Client: The target is the response regulator ArlR from Actinomycetes: MSRILIVEDEERIAAFVEKGLRANNFTTTVAGDGRTAVDYACTGGFDLIVLDIGLPDRDGFSVLREIREAQVTSPVIVLTARDSVRDTVAGLEGGADDWMTKPFRFEELLARVRLRLRTAARVPEVTVLRSGDLTLDLRTRRARAAERTVDLTAREFVLLELFLRHPDQVLSREQILSHVWGYDFDPGSNIVDVYVRALRKKLGAERLETVRGMGYRMR

The starting minibinder is: SYEELFEKLKKDPAAAKAFMKRVLKVIDDDDGFDDDDDFDFDLANYVLFFLYLYRRLKRFLRRRR

In silico complex, binder last:
Amino acid sequence: MSRILIVEDEERIAAFVEKGLRANNFTTTVAGDGRTAVDYACTGGFDLIVLDIGLPDRDGFSVLREIREAQVTSPVIVLTARDSVRDTVAGLEGGADDWMTKPFRFEELLARVRLRLRTAARVPEVTVLRSGDLTLDLRTRRARAAERTVDLTAREFVLLELFLRHPDQVLSREQILSHVWGYDFDPGSNIVDVYVRALRKKLGAERLETVRGMGYRMR
Amino acid sequence: SYEELFEKLKKDPAAAKAFMKRVLKVIDDDDGFDDDDDFDFDLANYVLFFLYLYRRLKRFLRRRR
Repeated sequence: MSRILIVEDEERIAAFVEKGLRANNFTTTVAGDGRTAVDYACTGGFDLIVLDIGLPDRDGFSVLREIREAQVTSPVIVLTARDSVRDTVAGLEGGADDWMTKPFRFEELLARVRLRLRTAARVPEVTVLRSGDLTLDLRTRRARAAERTVDLTAREFVLLELFLRHPDQVLSREQILSHVWGYDFDPGSNIVDVYVRALRKKLGAERLETVRGMGYRMR
Repeated sequence: SYEELFEKLKKDPAAAKAFMKRVLKVIDDDDGFDDDDDFDFDLANYVLFFLYLYRRLKRFLRRRR
């Protein structure tokens, strides 16, 4: 199932769009403001982003720019006000893949989502992630640390993939929690620390660095 | 049209607030957003129209304080 990030501050609109996409065989996550949207987009591995430019906390084009500066290549469909020729130009220059005016017809959103997912899927598939002598085969879900094969649980696999896709990047506990367990998981949980400890045990303690007060990093 | 309705309601804050109350009542009481296999696009488009108008009016009225 393709994973869609919906950036929308109005809870009723977000819930309705989410319901419609879920009924059409997508999984969805909602970011209610620009700060959360950047955080989720940069860590969540979403296949497509639906971005309402009219966010309450920041300029939606600045959100798009920050996402692209973080090297997130996921297709972005921007939802804009009807008479925004300048916004259309700014969005294209900012890295948007498509545009729709609000209010929109849901069948049009669905068609554009499917089109952009199909186009993105033609990009060559990365099948192995690596950091030094550590490898993760995405097809078999097997890790190799030096010459040793390492068996991973499903959660350990997702966590390792997240780190390997963000080399040298400090990921906060909140970022890891939302990506691996979902945003509705208890933010006070220590589950991230438990799984980082498990990965360290399986892969070698030196591969995952604790950055005190900030989170975790893999080189 | 959506723009015509927004401009009309923008000129009459009491009517805009009454409209917004009615939208919330209909959406909260609504049994037409069921989970069946055939997602009803006509109903969805109707709902999206009013929800976007609601949000726009809410934001307009907030700025007038």

Consultant: All structures and binding effects here, however plausible, are computed rather than measured.

Client: The first round is L51→I, where the binder's leucine rests against target R12 and I13. Which way does binding move?

Consultant: Downward: predicted binding deteriorates. The isoleucine keeps those neighbours and adds target E10, but binder L24 loses target R12, and other contacts shift. Branching near the backbone may suit this helix position less well.

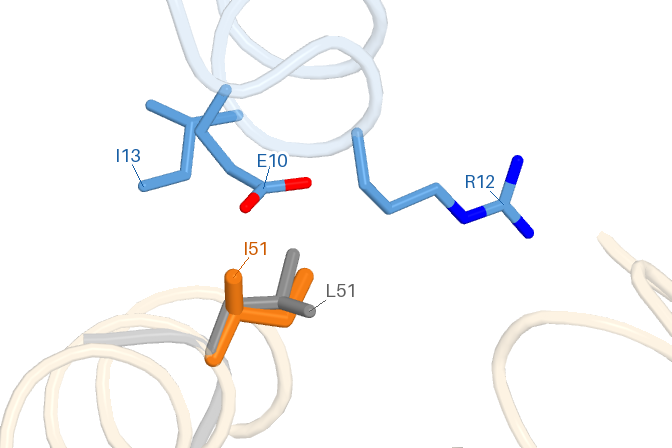
L51→I beside target E10, R12 and I13, with the old side chain gray, the new one orange and target residues blue. Only one of the repeated predictions is pictured each time, with dashes for its possible hydrogen bonds; the discussion ignores those that don't recur across predictions.

Client: Take Y2→H/E3→S/A44→L/N45→R. Binder Y2 touches target P103, E3 has no steady partner, and A44 meets target F16. Binder N45 lies against target R105 and hydrogen-bonds to E107 and the F106 backbone. Does this variant lose affinity?

Consultant: Yes, a large loss is predicted, with no reliable bound arrangement. Arginine might disrupt the asparagine's hydrogen bonds and repel target R105, but no replacement can be singled out.

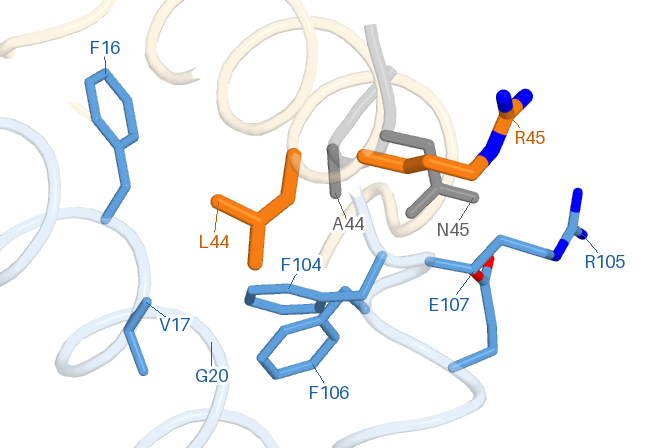
N45→R and A44→L near target F16, R105, F106 and E107.

Client: Binder Y52 sits among target I13, K102, P103 and F104. Is Y52→W a gain or a loss?

Consultant: Seemingly a loss, by prediction. Tryptophan also reaches target E8, D52 and L79, but binder F39 and A44 lose target F16, and binder L48 loses target F104. The bigger ring may dislodge neighbouring packing.

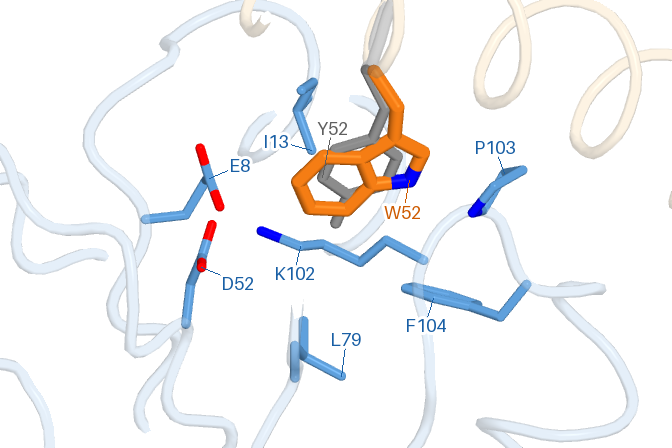
Y52→W among target E8, I13, D52, L79 and K102 to F104.

Client: How does Y2→F/I27→V/A44→E/L51→F change affinity? Binder Y2 contacts target P103, I27 grazes target R12, A44 meets target F16, and L51 touches target R12 and I13.

Consultant: It probably lowers it sharply, and the predicted placement is uncertain. A charge against target F16 or crowding at binder position 51 could be responsible.

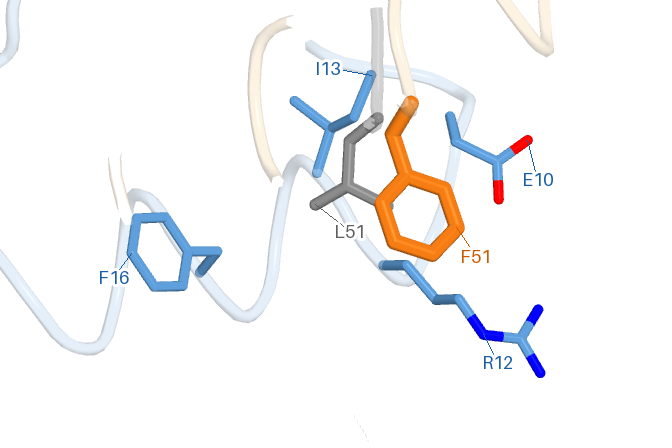
L51→F overlaid on the earlier pose, near target E10, R12, I13 and F16.

Client: What is the expected affinity change for N45→V alone? That is the binder asparagine bonded to target E107 and the F106 backbone.

Consultant: A large predicted decrease, without a dependable complex. Valine's side chain cannot hydrogen-bond, so those polar links probably help anchor the binder.

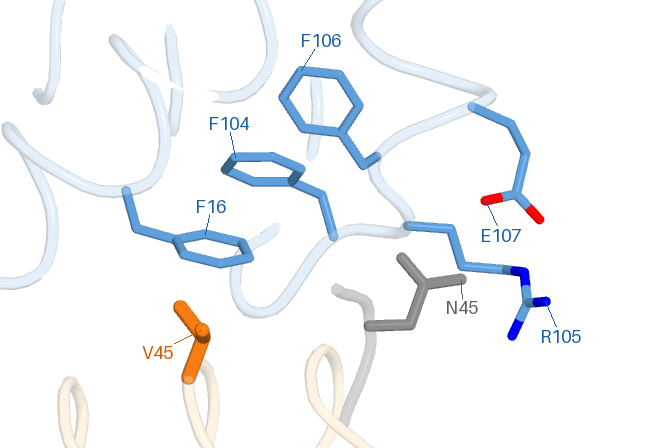
N45→V overlaid on the earlier pose, near target F16 and F104 to E107.

Client: Consider A44→L by itself, where the binder's alanine touches target F16. Stronger or weaker?

Consultant: Stronger, in the prediction, and it becomes the baseline. Leucine spans target F16 and F106, probably filling hydrophobic space that alanine leaves open. Binder I27 and L51 gain target F16, while binder F39 and L48 lose it. The second round's setback therefore likely involves its other replacements.

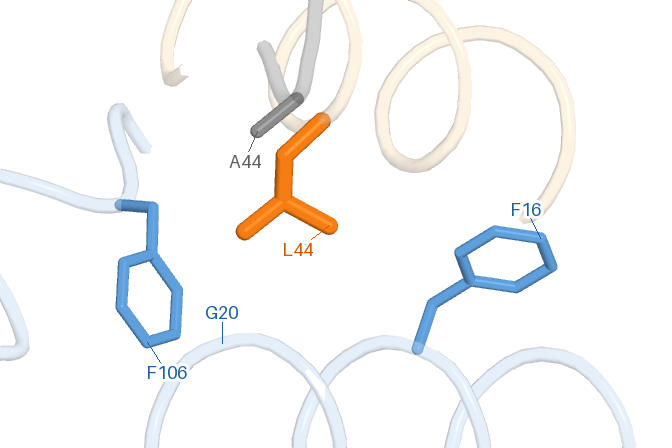
A44→L beside target F16, G20 and F106.

Client: Binder L24 leans on target R12, and L44 now spans target F16 and F106. In which direction does L24→I/L44→P take binding?

Consultant: Steeply downward, as modelled, with no trustworthy pose. Proline probably distorts the binder's third helix besides removing the useful leucine, though the isoleucine may contribute.

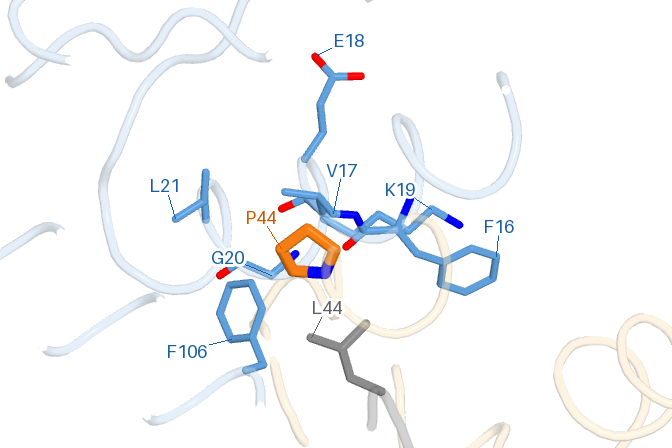
L44→P overlaid on the earlier pose, near target F16 to L21 and F106.

Client: Does I27→A/F41→Y/Y52→F/R55→K lose affinity? Binder I27 touches target F16, F41 touches target F106, E107 and L110, and Y52 lies between target I13 and K102 to F104. Binder R55 forms salt bridges with target E8, D9 and D52, close to the like charge of target K102.

Consultant: No, it gains predicted affinity, and all of these replacements enter the baseline. Binder A27, F52 and K55 keep their predecessors' partners. Binder Y41 retains target F106 and trades the other contacts for a hydrogen bond to target N24. Binder D30 also pairs with target K19. Those polar links may help, but this round cannot divide the credit.

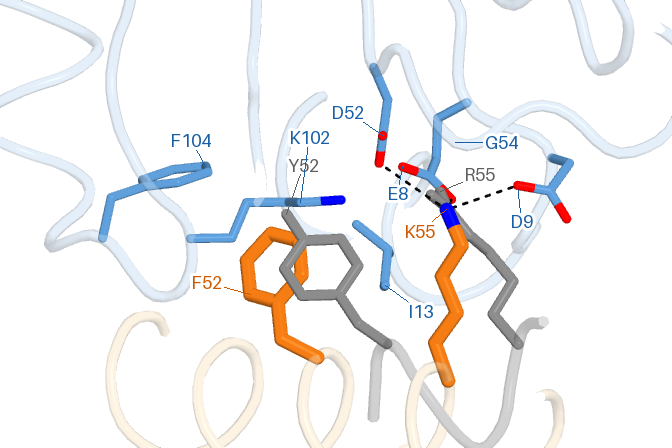
R55→K and Y52→F near target E8, D9, I13, D52, K102 and F104.

Client: Is L24→A/L44→E a gain or a loss? The binder's L24 contacts target R12, and its L44 contacts target F16 and F106.

Consultant: Seemingly a heavy loss, in the computed ranking. The alanine still touches target R12, but the glutamate keeps only target F16. A new salt bridge from binder D42 to target R105 does not compensate. A carboxylate probably suits this aromatic patch poorly, although the alanine's effect is not separated.

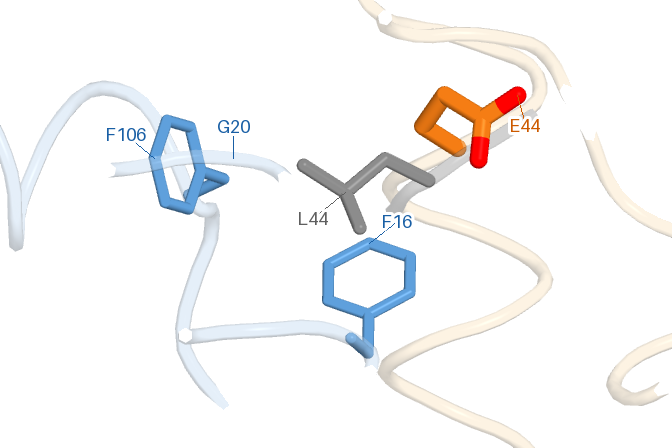
L44→E beside target F16, G20 and F106.

Client: How does L24→F/F49→Y/L51→R/F52→I affect affinity? Binder L24 meets target R12, F49 meets target P103, L51 touches target R12, I13 and F16, and F52 fits between target I13 and K102 to F104.

Consultant: It probably lowers it greatly; no convincing complex is predicted. Arginine puts a positive charge near target R12, and isoleucine removes a well-seated ring. Either might matter.

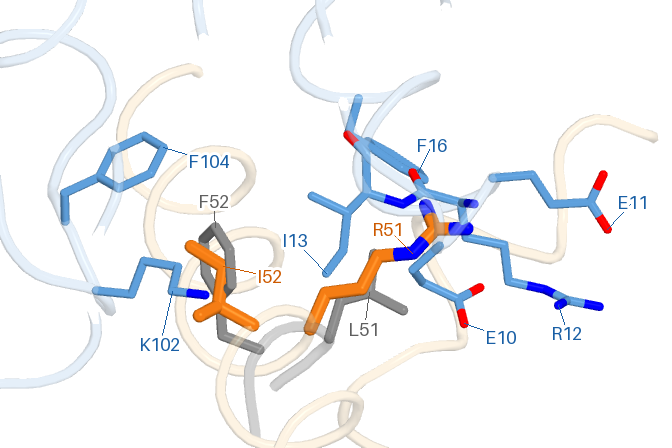
L51→R and F52→I overlaid on the earlier pose, near target R12, I13, F16 and F104.

Client: Binder L24 rests on target R12, and binder D28 forms a salt bridge with it. What change is expected from L24→Q/D28→P?

Consultant: A decrease in predicted affinity. Target R12 now makes backbone hydrogen bonds with binder V23, Q24 and V26, while the proline lies against target A15 and F16. The salt bridges from binder positions 28 and 30 to target R12 and K19 disappear, which may outweigh the new bonds.

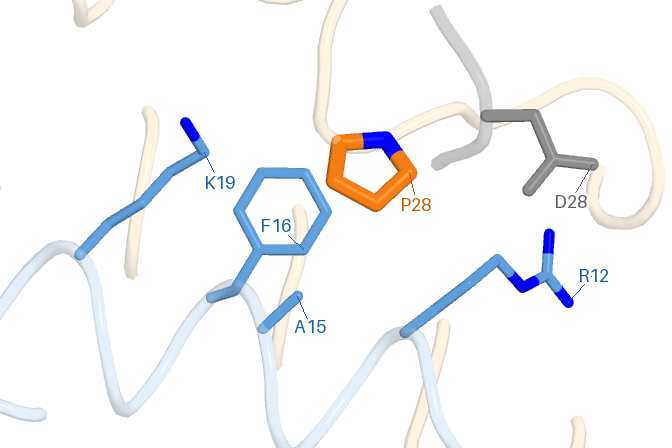
D28→P near target R12, A15, F16 and K19.

Client: Binder D34 has no consistent target contact. With D34→E, is binding stronger or weaker?

Consultant: Neither; it is predicted to be about equal. Glutamate preserves the charge and finds no steady partner either. The baseline keeps D34.

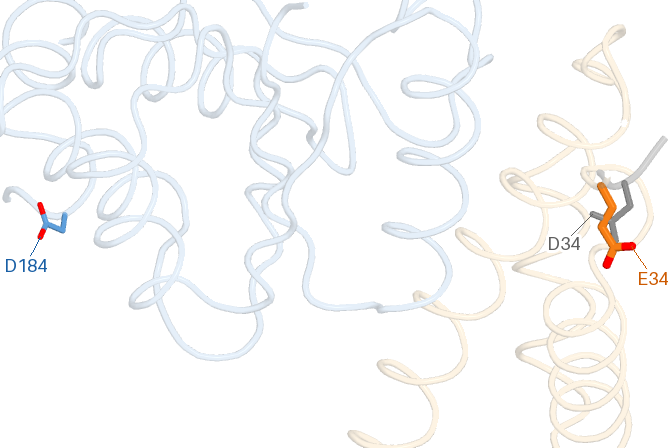
D34→E, drawn with target D184.

Client: Which way does binding go with D30→E/N45→E/F52→I/K55→N? Binder D30 pairs with target K19, N45 bonds to target F106 and E107, F52 lies between target I13 and K102 to F104, and K55 pairs with target E8, D9 and D52.

Consultant: Far downward in the prediction, leaving the pose unresolved. Several likely anchors change together: the ring goes, the acidic cluster loses its positive partner, and a negative charge arrives near target E107. Their individual costs are unknown.

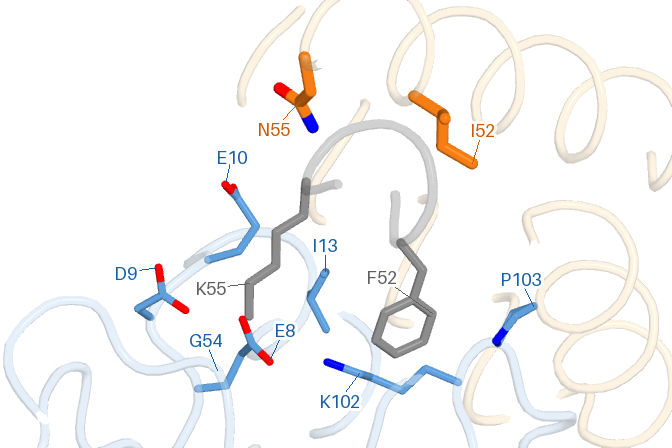
K55→N and F52→I overlaid on the earlier pose, near target E8, D9, I13 and K102.

Client: Binder L24 lies against target R12, and binder D30 has its salt bridge to target K19. Does L24→E/D30→N lose affinity?

Consultant: No, predicted affinity rises, and both replacements join the baseline. Binder N30 only brushes target F16, while binder D31 takes over target K19 with a salt bridge and a backbone hydrogen bond. Binder E24 rests against target R12, where its charge may be welcome, though no salt bridge appears. Either replacement could account for the gain.

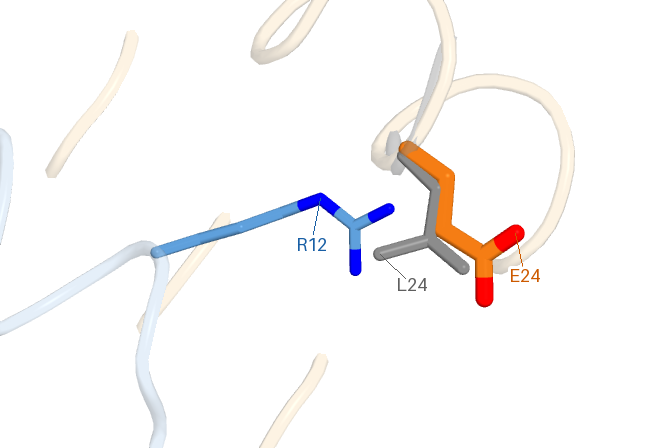
L24→E beside target R12.

Client: Is F33→L/D42→N/L51→K/F52→Y a gain or a loss? Binder F33 touches target F16 and K19, D42 skims target R105, L51 meets target R12 and I13, and F52 sits between target I13 and K102 to F104.

Consultant: Seemingly a major loss, with no secure placement predicted. The starting design accommodates tyrosine at 52, so lysine near target R12 or the missing ring at binder position 33 is more suspect. Neither is isolated.

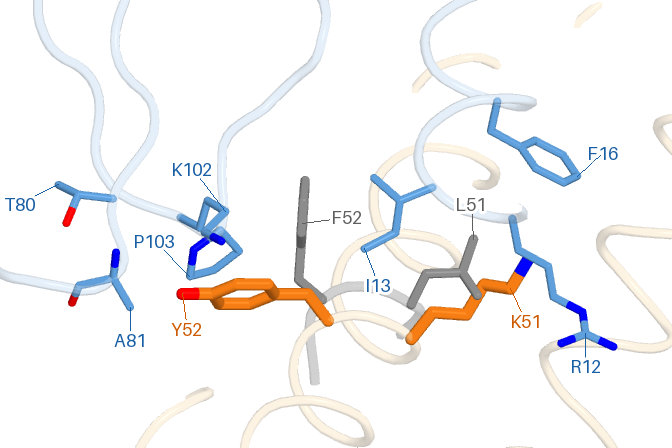
F52→Y and L51→K overlaid on the earlier pose, near target R12, I13, K102 and P103.

Client: How does D28→N/L51→I change affinity? Binder D28 pairs with target R12, and L51 touches target R12 and I13.

Consultant: It probably lowers it substantially, according to the prediction. Isoleucine adds target F16, but asparagine scarcely reaches target R12. Binder E24 loses that arginine too, binder K58 brings a like charge near it, and binder D31 releases target K19. L51→I is already unfavorable alone, and losing the salt bridge plausibly adds to the cost.

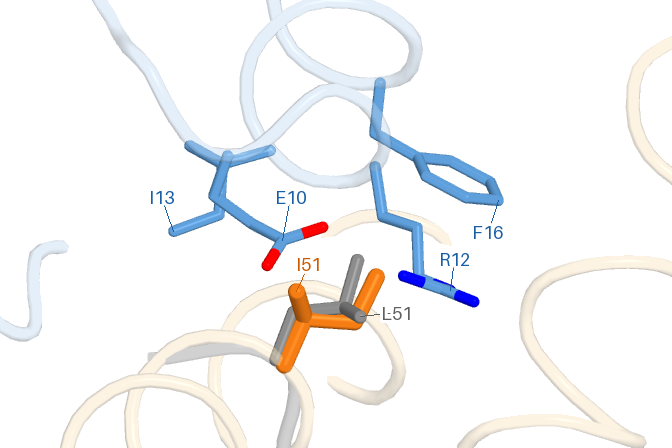
L51→I near target E10, R12, I13 and F16.

Client: What affinity change is expected for K55→R? The binder's lysine forms salt bridges with target E8, D9 and D52.

Consultant: A predicted decrease. Arginine has the same partners, so the contacts do not explain it. Lysine's compact charged tip may fit better beside target K102, and this comparison suggests that R55→K contributes to the earlier combined gain.

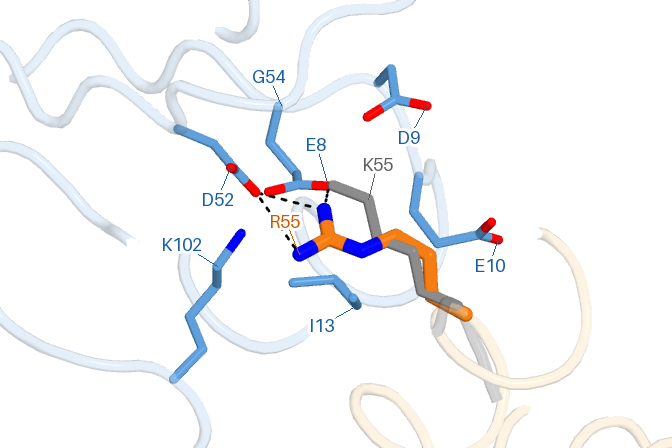
K55→R among target E8, D9, E10, I13, D52 and K102.

Client: Which design is best overall?

Consultant: The baseline carrying L24→E/I27→A/D30→N/F41→Y/A44→L/Y52→F/R55→K. It is predicted to bind far better than the start, with a confidently modelled interface. Its sequence is: SYEELFEKLKKDPAAAKAFMKRVEKVADDNDGFDDDDDFDYDLLNYVLFFLFLYKRLKRFLRRRR

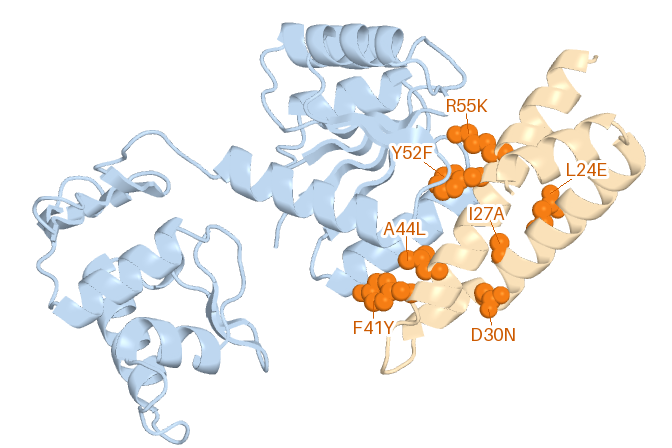
The final complex, with the target pale blue, the binder pale orange and side chains that differ from the start as orange spheres.

Client: What does this target want from a binder?

Consultant: The predictions favor a hydrophobic helix face bordered by matched polar groups. On the binder, that means leucine at 44 across target F16 and F106, leucine rather than isoleucine at 51 against target R12 and I13, and a ring smaller than tryptophan at 52. Binder F33, V47 and L48 complete the cover over target F16.

Around that face, they favor binder N45 for hydrogen bonds to target F106 and E107, and lysine over arginine at 55 for target E8, D9 and D52. Acidic binder residues suit the target's basic ones: D28 for R12, and D31 and D34 for K19. Binder E24 and Y41 are supported only in combination with other replacements.

Avoid valine at binder position 45 and tryptophan at 52. Combined rounds also argue, less directly, against charge or proline at 44, positive charge at 51, isoleucine at 52 and removing the acid at 28. Extra contacts alone are a poor guide, since a side chain that reaches more of the target can still lower predicted affinity.